Phenylalanine is the signature residue of this site on the cold shock protein CspA from Alphaproteobacteria. Its rings lie exposed across the target's strands in two clusters, bordered by lysines and a few aspartates.

Target sequence: MPDQVVGESSGTVKFFNAQKGFGFIVQDGGGEDVFVHISQVERAGLKGLAEGQKLRFSLVDRGGKVSASDIQIEGDLIEVPVGGGSSRDDRGGPPRRELTGEKASGTVKFFNGTKGFGFIQRDDGQPDAFVHISAVERAGMRGLEEGDKLEFELEVDQRGKTAAVNLVAR

Starting design, a 67-residue minibinder: SSSDSEFDWDSVSPEQKSEIIDKIQELYAEYKEILKELGGKISKEHEKAVYEALQEEIDEYLDSVQS

The two are predicted to dock like this:
Amino acid sequence: MPDQVVGESSGTVKFFNAQKGFGFIVQDGGGEDVFVHISQVERAGLKGLAEGQKLRFSLVDRGGKVSASDIQIEGDLIEVPVGGGSSRDDRGGPPRRELTGEKASGTVKFFNGTKGFGFIQRDDGQPDAFVHISAVERAGMRGLEEGDKLEFELEVDQRGKTAAVNLVAR
Amino acid sequence: SSSDSEFDWDSVSPEQKSEIIDKIQELYAEYKEILKELGGKISKEHEKAVYEALQEEIDEYLDSVQS
């Protein structure tokens, strides 16, 4: 089926990766988030899109999925940092990670081994702890399943993000 | 070379471009389903971490296509 314009929409940029040349838009009225290719951004006279930028655009159906065309800025233009500043610049050096000294226990609420992350519901009622598969592998585990009981420590990086590390199965 | 390289869309055929875009949209949808399952029960920082994981997986996929 060739690509077809199926309507008009508006939305807000969730993210745009100028180095890889794509992004996604959350539609104002709900519905499927909308793919945007850098060629459409360039046709609008822009080098990229900032998170939070409001847009109007045409919806194009690509084999049952939607993408944006004929993009127009709605309202104020949010400037994209010069020099290609992205989350990659924030990763130019290794992030500093520090154990908080806090020990906790909990039950795995969710784990996706293919995507490599999950969440642990804490026994103390604090917000769920994020866990990355690297911590699971470092603990000698093949993966986690919903319901698994764990003890762990908390690590925080310089941006305040916390994660469960030093996992021990119970 | 570095995993921060640009992706060259002109180096792929129209058929490959379509396949790449389809895969990106598939990965995006998978992560959106994970966020939906979690509902509003995660912090904004944890939601950001899920989106960062998505972007890392897309970057790895694009690097594998370009290498």

The structures were modelled, and every effect on binding is a prediction drawn from them, not a measurement. The binder laid two helices across the site, with its N-terminal loop beside the target's Gln19 and Lys20. Each round made one change to the template, meaning the best design up to that point.

## Round 1: position 9

The first change put glutamine in place of Trp9, in the binder's N-terminal loop. The target was predicted to associate far less readily with this variant, and the template was kept. Tryptophan had rested against the target's His37 and hydrogen-bonded to the backbone of its Lys20. With glutamine, no reliable bound arrangement emerged. Glutamine can donate a hydrogen bond but has no broad, rigid ring, which probably anchored the loop.

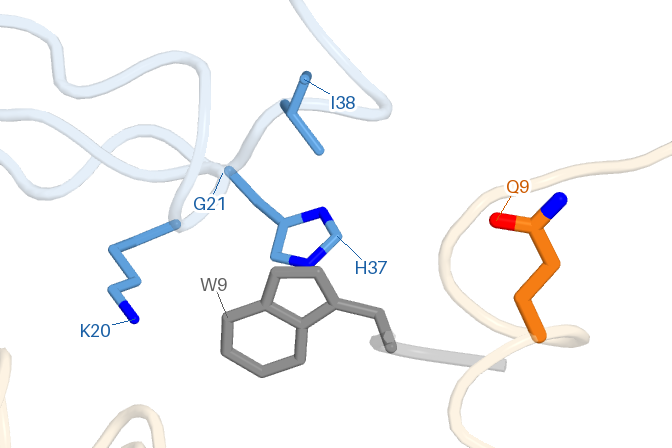
Glutamine (orange) in place of Trp9 (gray), with the variant overlaid on the earlier design's pose and target residues Lys20, Gly21, His37 and Ile38 in blue. Only one of the repeated predictions is pictured each time, with dashes for its possible hydrogen bonds; the text follows the consensus of the predictions, so the two can differ.

## Round 2: position 25

Methionine in place of Gln25, in the first helix, was a winner for predicted binding and became the template. Glutamine had lain against the target's Phe24, Phe35 and Lys65, with hydrogen bonds to Arg62 and the Val66 backbone. Methionine gave up those bonds but kept the packing, and the binder's Ala53 gained contact with the target's Phe117. A flexible, nonpolar chain probably suited the rings better than an amide, which is costly to strip of water.

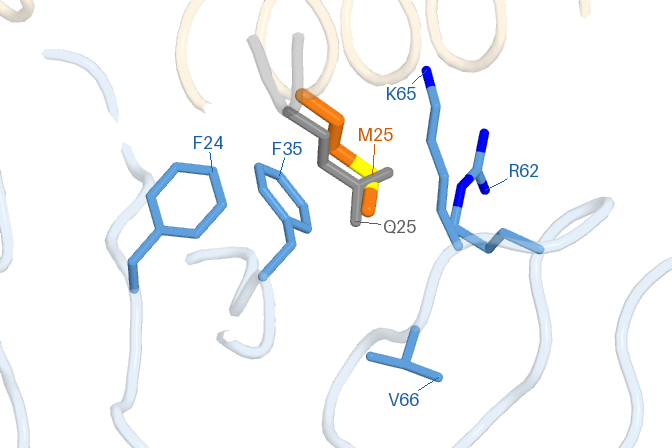
Methionine in place of Gln25, with target residues Phe24, Phe35, Arg62, Lys65 and Val66.

## Round 3: position 41

With aspartate in place of Lys41, in the loop between the helices, predicted affinity rose, and the change was carried forward. The lysine's backbone had hydrogen-bonded to the target's Lys109, whereas aspartate made no lasting contact. A salt bridge from the binder's Lys48 to the target's Glu51 also disappeared. These losses did not explain the gain, but removing a positive charge near Lys109 may have eased repulsion.

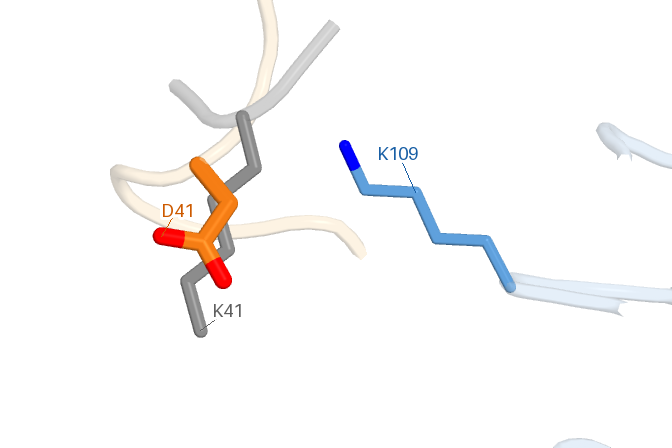
Aspartate in place of Lys41, with the target's Lys109.

## Round 4: position 4

The variant with serine in place of Asp4 was expected to bind about as well as the template, which stayed. Both residues only grazed the target's Gln19 from the N-terminal loop, so the charge here seemed to contribute little.

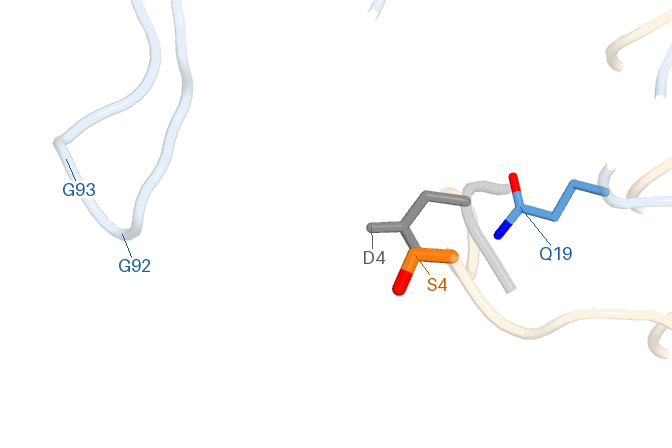
Serine in place of Asp4, with target residues Gln19, Gly92 and Gly93.

## Round 5: position 45

Leucine in place of Glu45, in the second helix, had no clear effect on predicted affinity and was not kept. Glutamate had brushed the target's Pro127, and leucine brushed both Pro127 and Asp128. A hydrophobic side chain pays off when it is buried, and this one probably sat too near the rim.

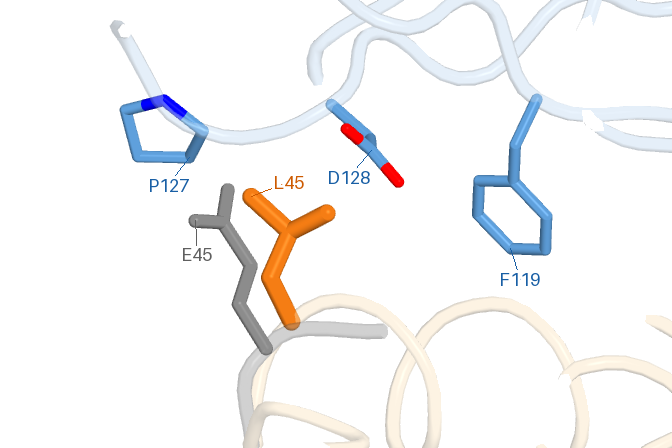
Leucine in place of Glu45, with target residues Phe119, Pro127 and Asp128.

## Round 6: position 46

Next came glutamate in place of His46, also in the second helix. This variant was predicted to associate with the target more readily and became the template. Histidine had packed against the target's Phe119 and Asp128. Glutamate preserved both contacts and added a salt bridge to Lys109. That pairing apparently outweighed the cost of bringing a negative charge close to Asp128.

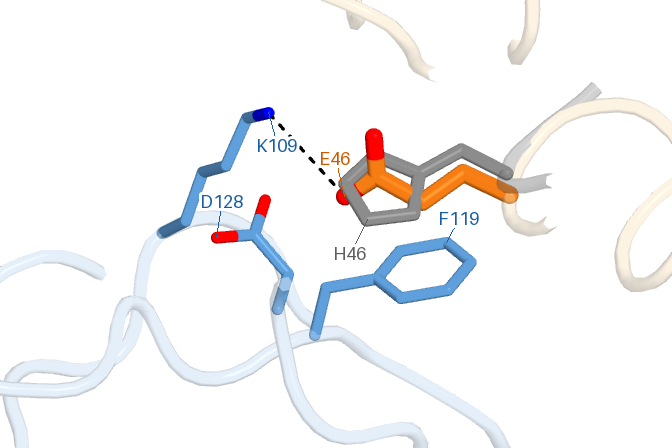
Glutamate in place of His46, with target residues Lys109, Phe119 and Asp128.

## Round 7: position 46

Lysine in place of Glu46 lost by a wide margin in predicted binding, so glutamate stayed. Lysine still lay against the target's Phe119 and Asp128, but it formed its salt bridge with Asp128 and brought a like charge near Lys109. New packing between the binder's Glu52 and the target's Lys161 did not compensate. Each residue had one attractive and one repulsive neighbour, which suggested that Lys109 was the more important charge to complement.

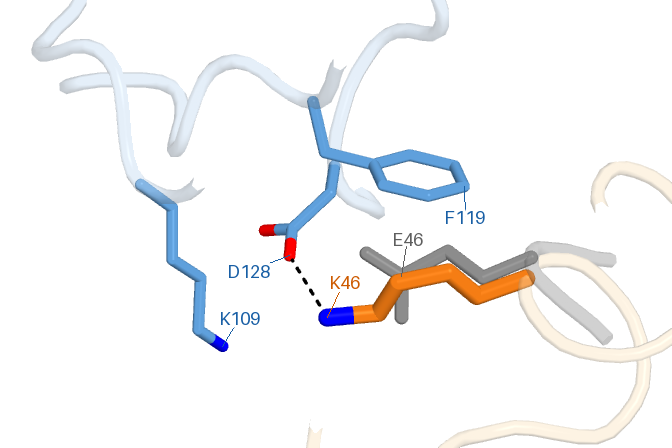
Lysine in place of Glu46, with target residues Lys109, Phe119 and Asp128.

## Round 8: position 2

With leucine in place of Ser2, predicted affinity held roughly steady, and the template was unchanged. Neither residue engaged the target consistently from the tip of the N-terminal loop. A backbone hydrogen bond appeared between the binder's Asp22 and the target's Lys65, without evident benefit.

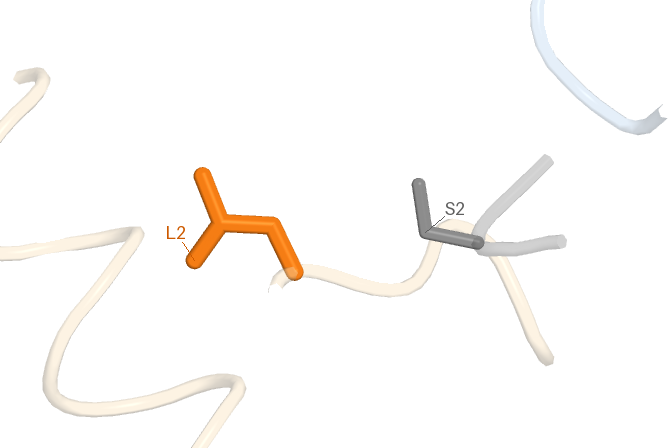
Leucine in place of Ser2, with the old binder overlaid on the new pose and no target residue near enough to draw.

## Round 9: position 32

The variant with serine in place of Lys32, in the first helix, was expected to bind less tightly and was set aside. Lysine had formed a salt bridge with the target's Asp33, while the short, neutral serine found no regular partner. The binder's Glu52 gained contact with the target's Lys161, but the missing charge pair probably mattered more.

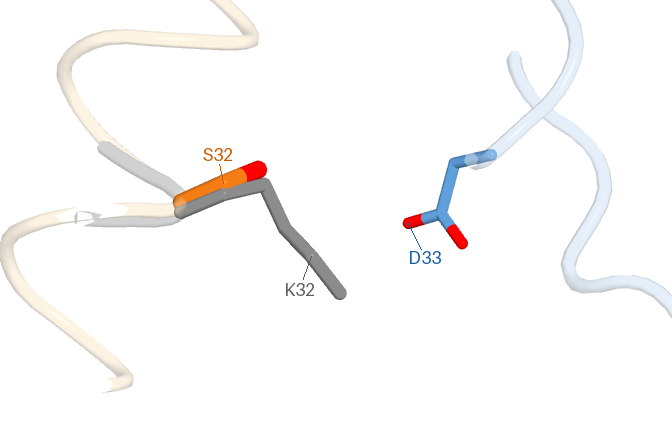
Serine in place of Lys32, with the target's Asp33.

## Round 10: position 56

Histidine in place of Glu56 had little effect on computed affinity and was not adopted. Although the second helix supplied much of the interface, neither side chain at this position stayed in touch with the target.

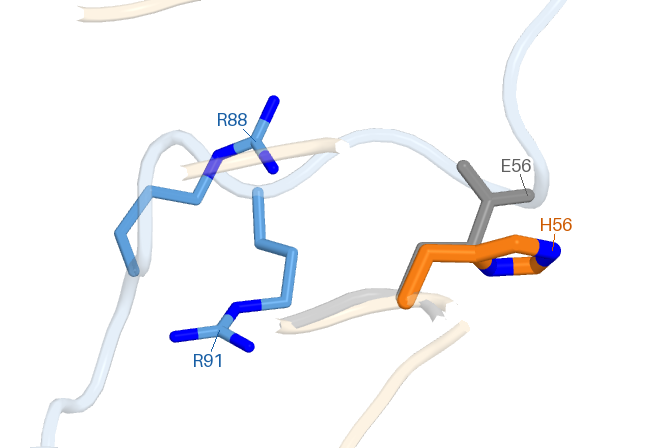
Histidine in place of Glu56, with target residues Arg88 and Arg91.

## Round 11: position 28

This round put aspartate in place of Tyr28, in the first helix. The variant was predicted to associate far less readily and was dropped. Tyrosine had packed against the target's Phe15, Phe24 and Asp33 and hydrogen-bonded to Asp33. The aspartate variant gave no dependable model of the complex. It probably suffered both from losing the ring and from placing a negative charge near Asp33.

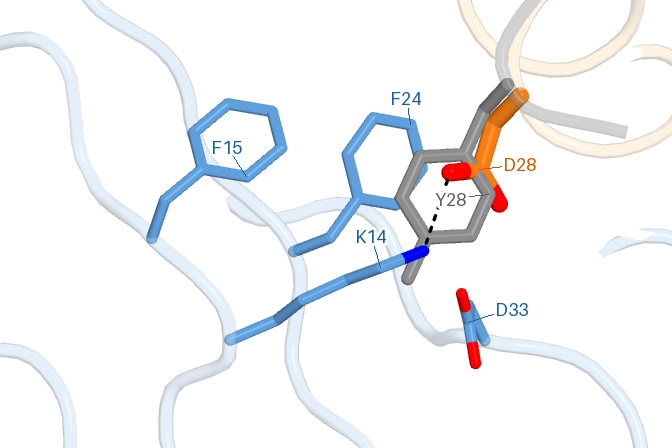
Aspartate in place of Tyr28, with target residues Lys14, Phe15, Phe24 and Asp33.

## Round 12: position 28

Tryptophan in place of Tyr28 was a heavy loser for predicted binding, so tyrosine remained. Tryptophan touched the same target residues but lacked the hydrogen bond to Asp33. The binder's Met25 also lost contact with the target's Phe24, and its Tyr51 and Leu54 lost contact with Phe15. An aromatic ring was evidently not enough, and the bulkier one may have pushed its neighbours off the surface.

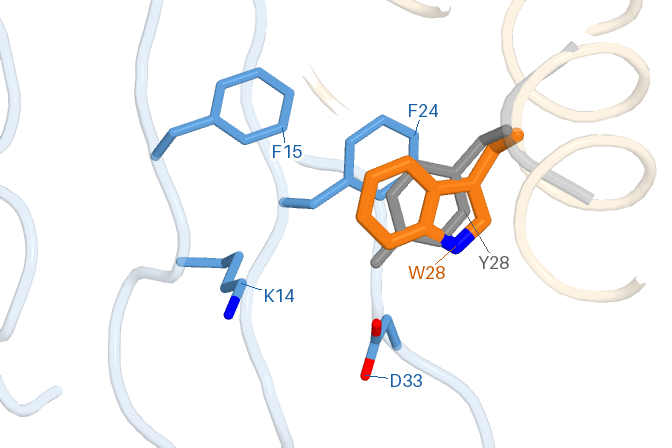
Tryptophan in place of Tyr28, with target residues Lys14, Phe15, Phe24 and Asp33.

## Round 13: position 3

With glutamate in place of Ser3, predicted affinity stayed about level, and the template stood. Serine had no persistent partner on the target, and glutamate found none either. A charge on this presumably mobile end of the chain seemed to add little.

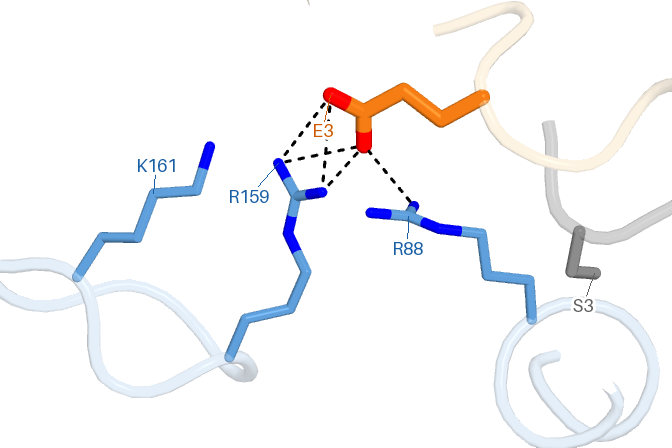
Glutamate in place of Ser3, with the old binder overlaid on the new pose and target residues Arg88, Arg159 and Lys161.

## Round 14: position 41

The variant with asparagine in place of Asp41 was expected to bind about as well as the template, so aspartate was retained. Aspartate only skimmed the target's Lys109 in this template, while asparagine restored the backbone hydrogen bond seen with the original lysine. Since neutral and acidic residues fared alike, the gain in round 3 probably came from removing lysine more than from adding a negative charge.

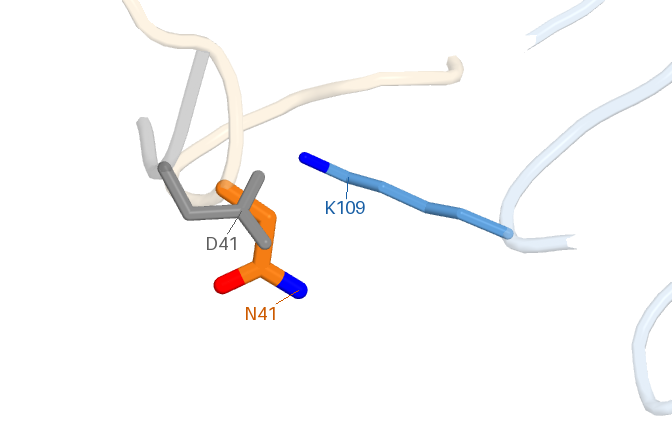
Asparagine in place of Asp41, with the target's Lys109.

## Round 15: position 25

Arginine in place of Met25 was strongly detrimental to predicted affinity, and methionine stayed. Arginine kept the contact with the target's Lys65 and hydrogen-bonded to Ser67, but it no longer packed against Phe24 or Phe35. Its positive charge beside Lys65 may also have hurt. Together with glutamine, it suggested that nonpolar cover for the rings was worth more here than hydrogen bonds.

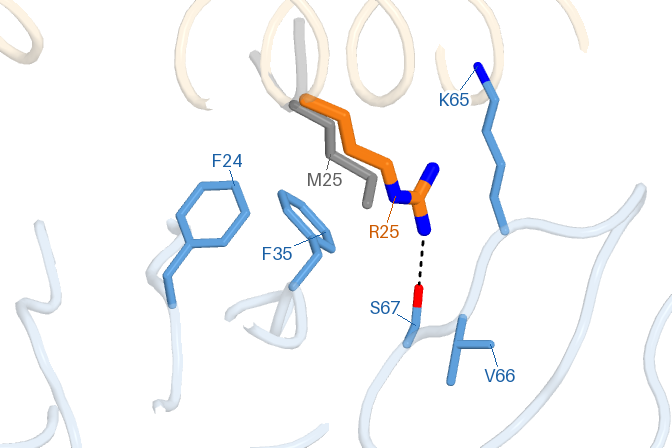
Arginine in place of Met25, with target residues Phe24, Phe35, Lys65, Val66 and Ser67.

## Round 16: position 27

Alanine in place of Leu27, in the first helix, gave a variant predicted to associate about as readily as the template, which was kept. Leucine had only glanced off the target's Lys115, and alanine lost even that. Despite sitting next to the binder's Tyr28, this side chain apparently did little at the interface.

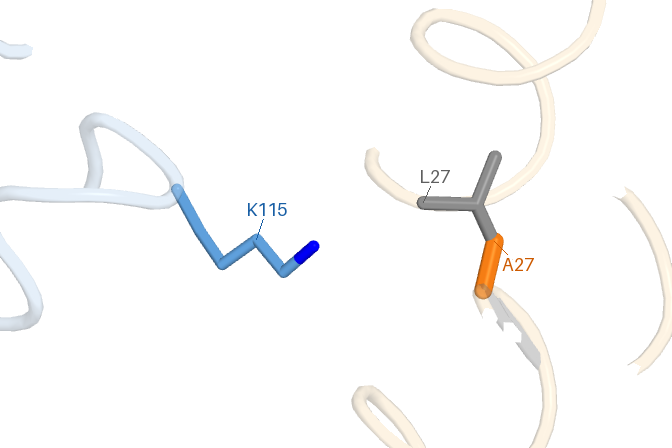
Alanine in place of Leu27, with the target's Lys115.

## Round 17: position 62

Lysine in place of Leu62, late in the second helix, lost badly in predicted binding and was discarded. Leucine had nestled against the target's Lys20 and Phe22, whereas lysine hardly reached Lys20 and left Phe22. The binder's Ser5 and Phe7 also lost contacts with Lys20, and its Met25 left Phe24. New contacts from its Ile21 to the target's His37, and from its Gln55 to Asn17 and Lys20, did not make up for this. Replacing a hydrophobic group with a positive charge beside Lys20 probably unsettled this end of the interface.

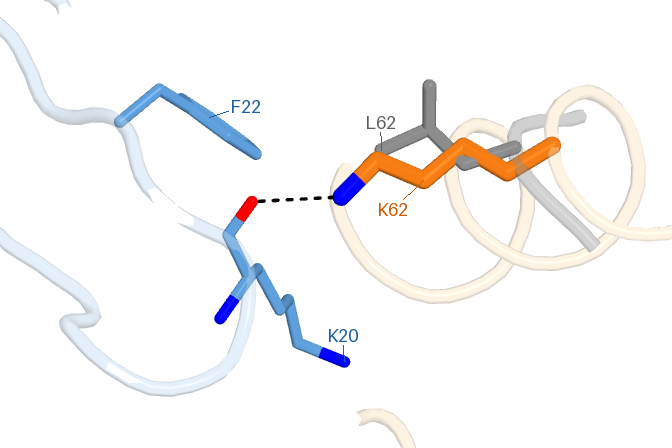
Lysine in place of Leu62, with target residues Lys20 and Phe22.

## Round 18: position 3

With tyrosine in place of Ser3, predicted affinity was essentially unchanged, and serine stayed. Serine had made no stable contact, and tyrosine only brushed the target's Asp90. Like glutamate before it, the ring seemed to find little to hold on to.

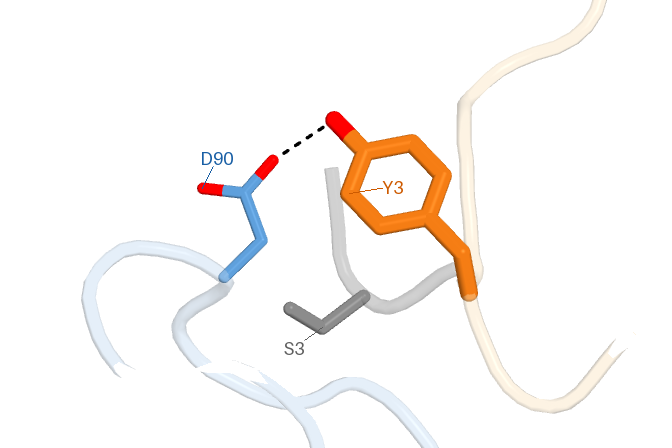
Tyrosine in place of Ser3, with the old binder overlaid on the new pose and the target's Asp90.

## What the target wants

The best design was the template from round 6, carrying methionine in place of Gln25, aspartate in place of Lys41 and glutamate in place of His46. It was predicted to bind far better than the start, with a confidently modelled interface.

Final sequence: SSSDSEFDWDSVSPEQKSEIIDKIMELYAEYKEILKELGGDISKEEEKAVYEALQEEIDEYLDSVQS

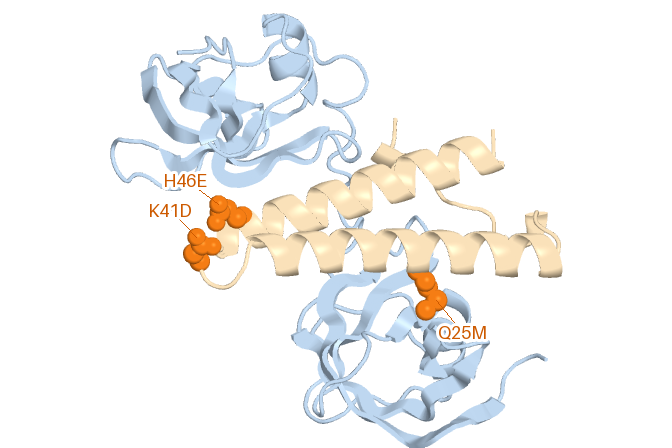
The whole final complex, with the target in pale blue, the binder in pale orange and the side chains that differ from the start as orange spheres.

The predictions favored well-fitted, largely nonpolar side chains over the target's rings. On the binder, that meant tryptophan at 9 against His37, methionine at 25 against Phe24 and Phe35, and leucine at 62 against Phe22 and Lys20. Position 28 preferred tyrosine, with its ring on Phe15 and Phe24 and its hydroxyl available to Asp33. The binder's Tyr31, Ile34, Leu38 and Val50 covered the target's second cluster, including Phe110, Phe117 and Phe119, though they were never varied.

Around the rings, the predictions favored matched charges: lysine at binder position 32 for the target's Asp33, and glutamate at 46 for its Lys109, with aspartate or asparagine at 41. They argued against positive charges at binder positions 25, 41, 46 and 62, all near target lysines, and against shrinking Trp9 or replacing Tyr28 with an acidic or bulkier residue. The changes tried at binder positions 2, 3, 4, 27, 45 and 56, all at or beyond the edge of the interface, made little predicted difference.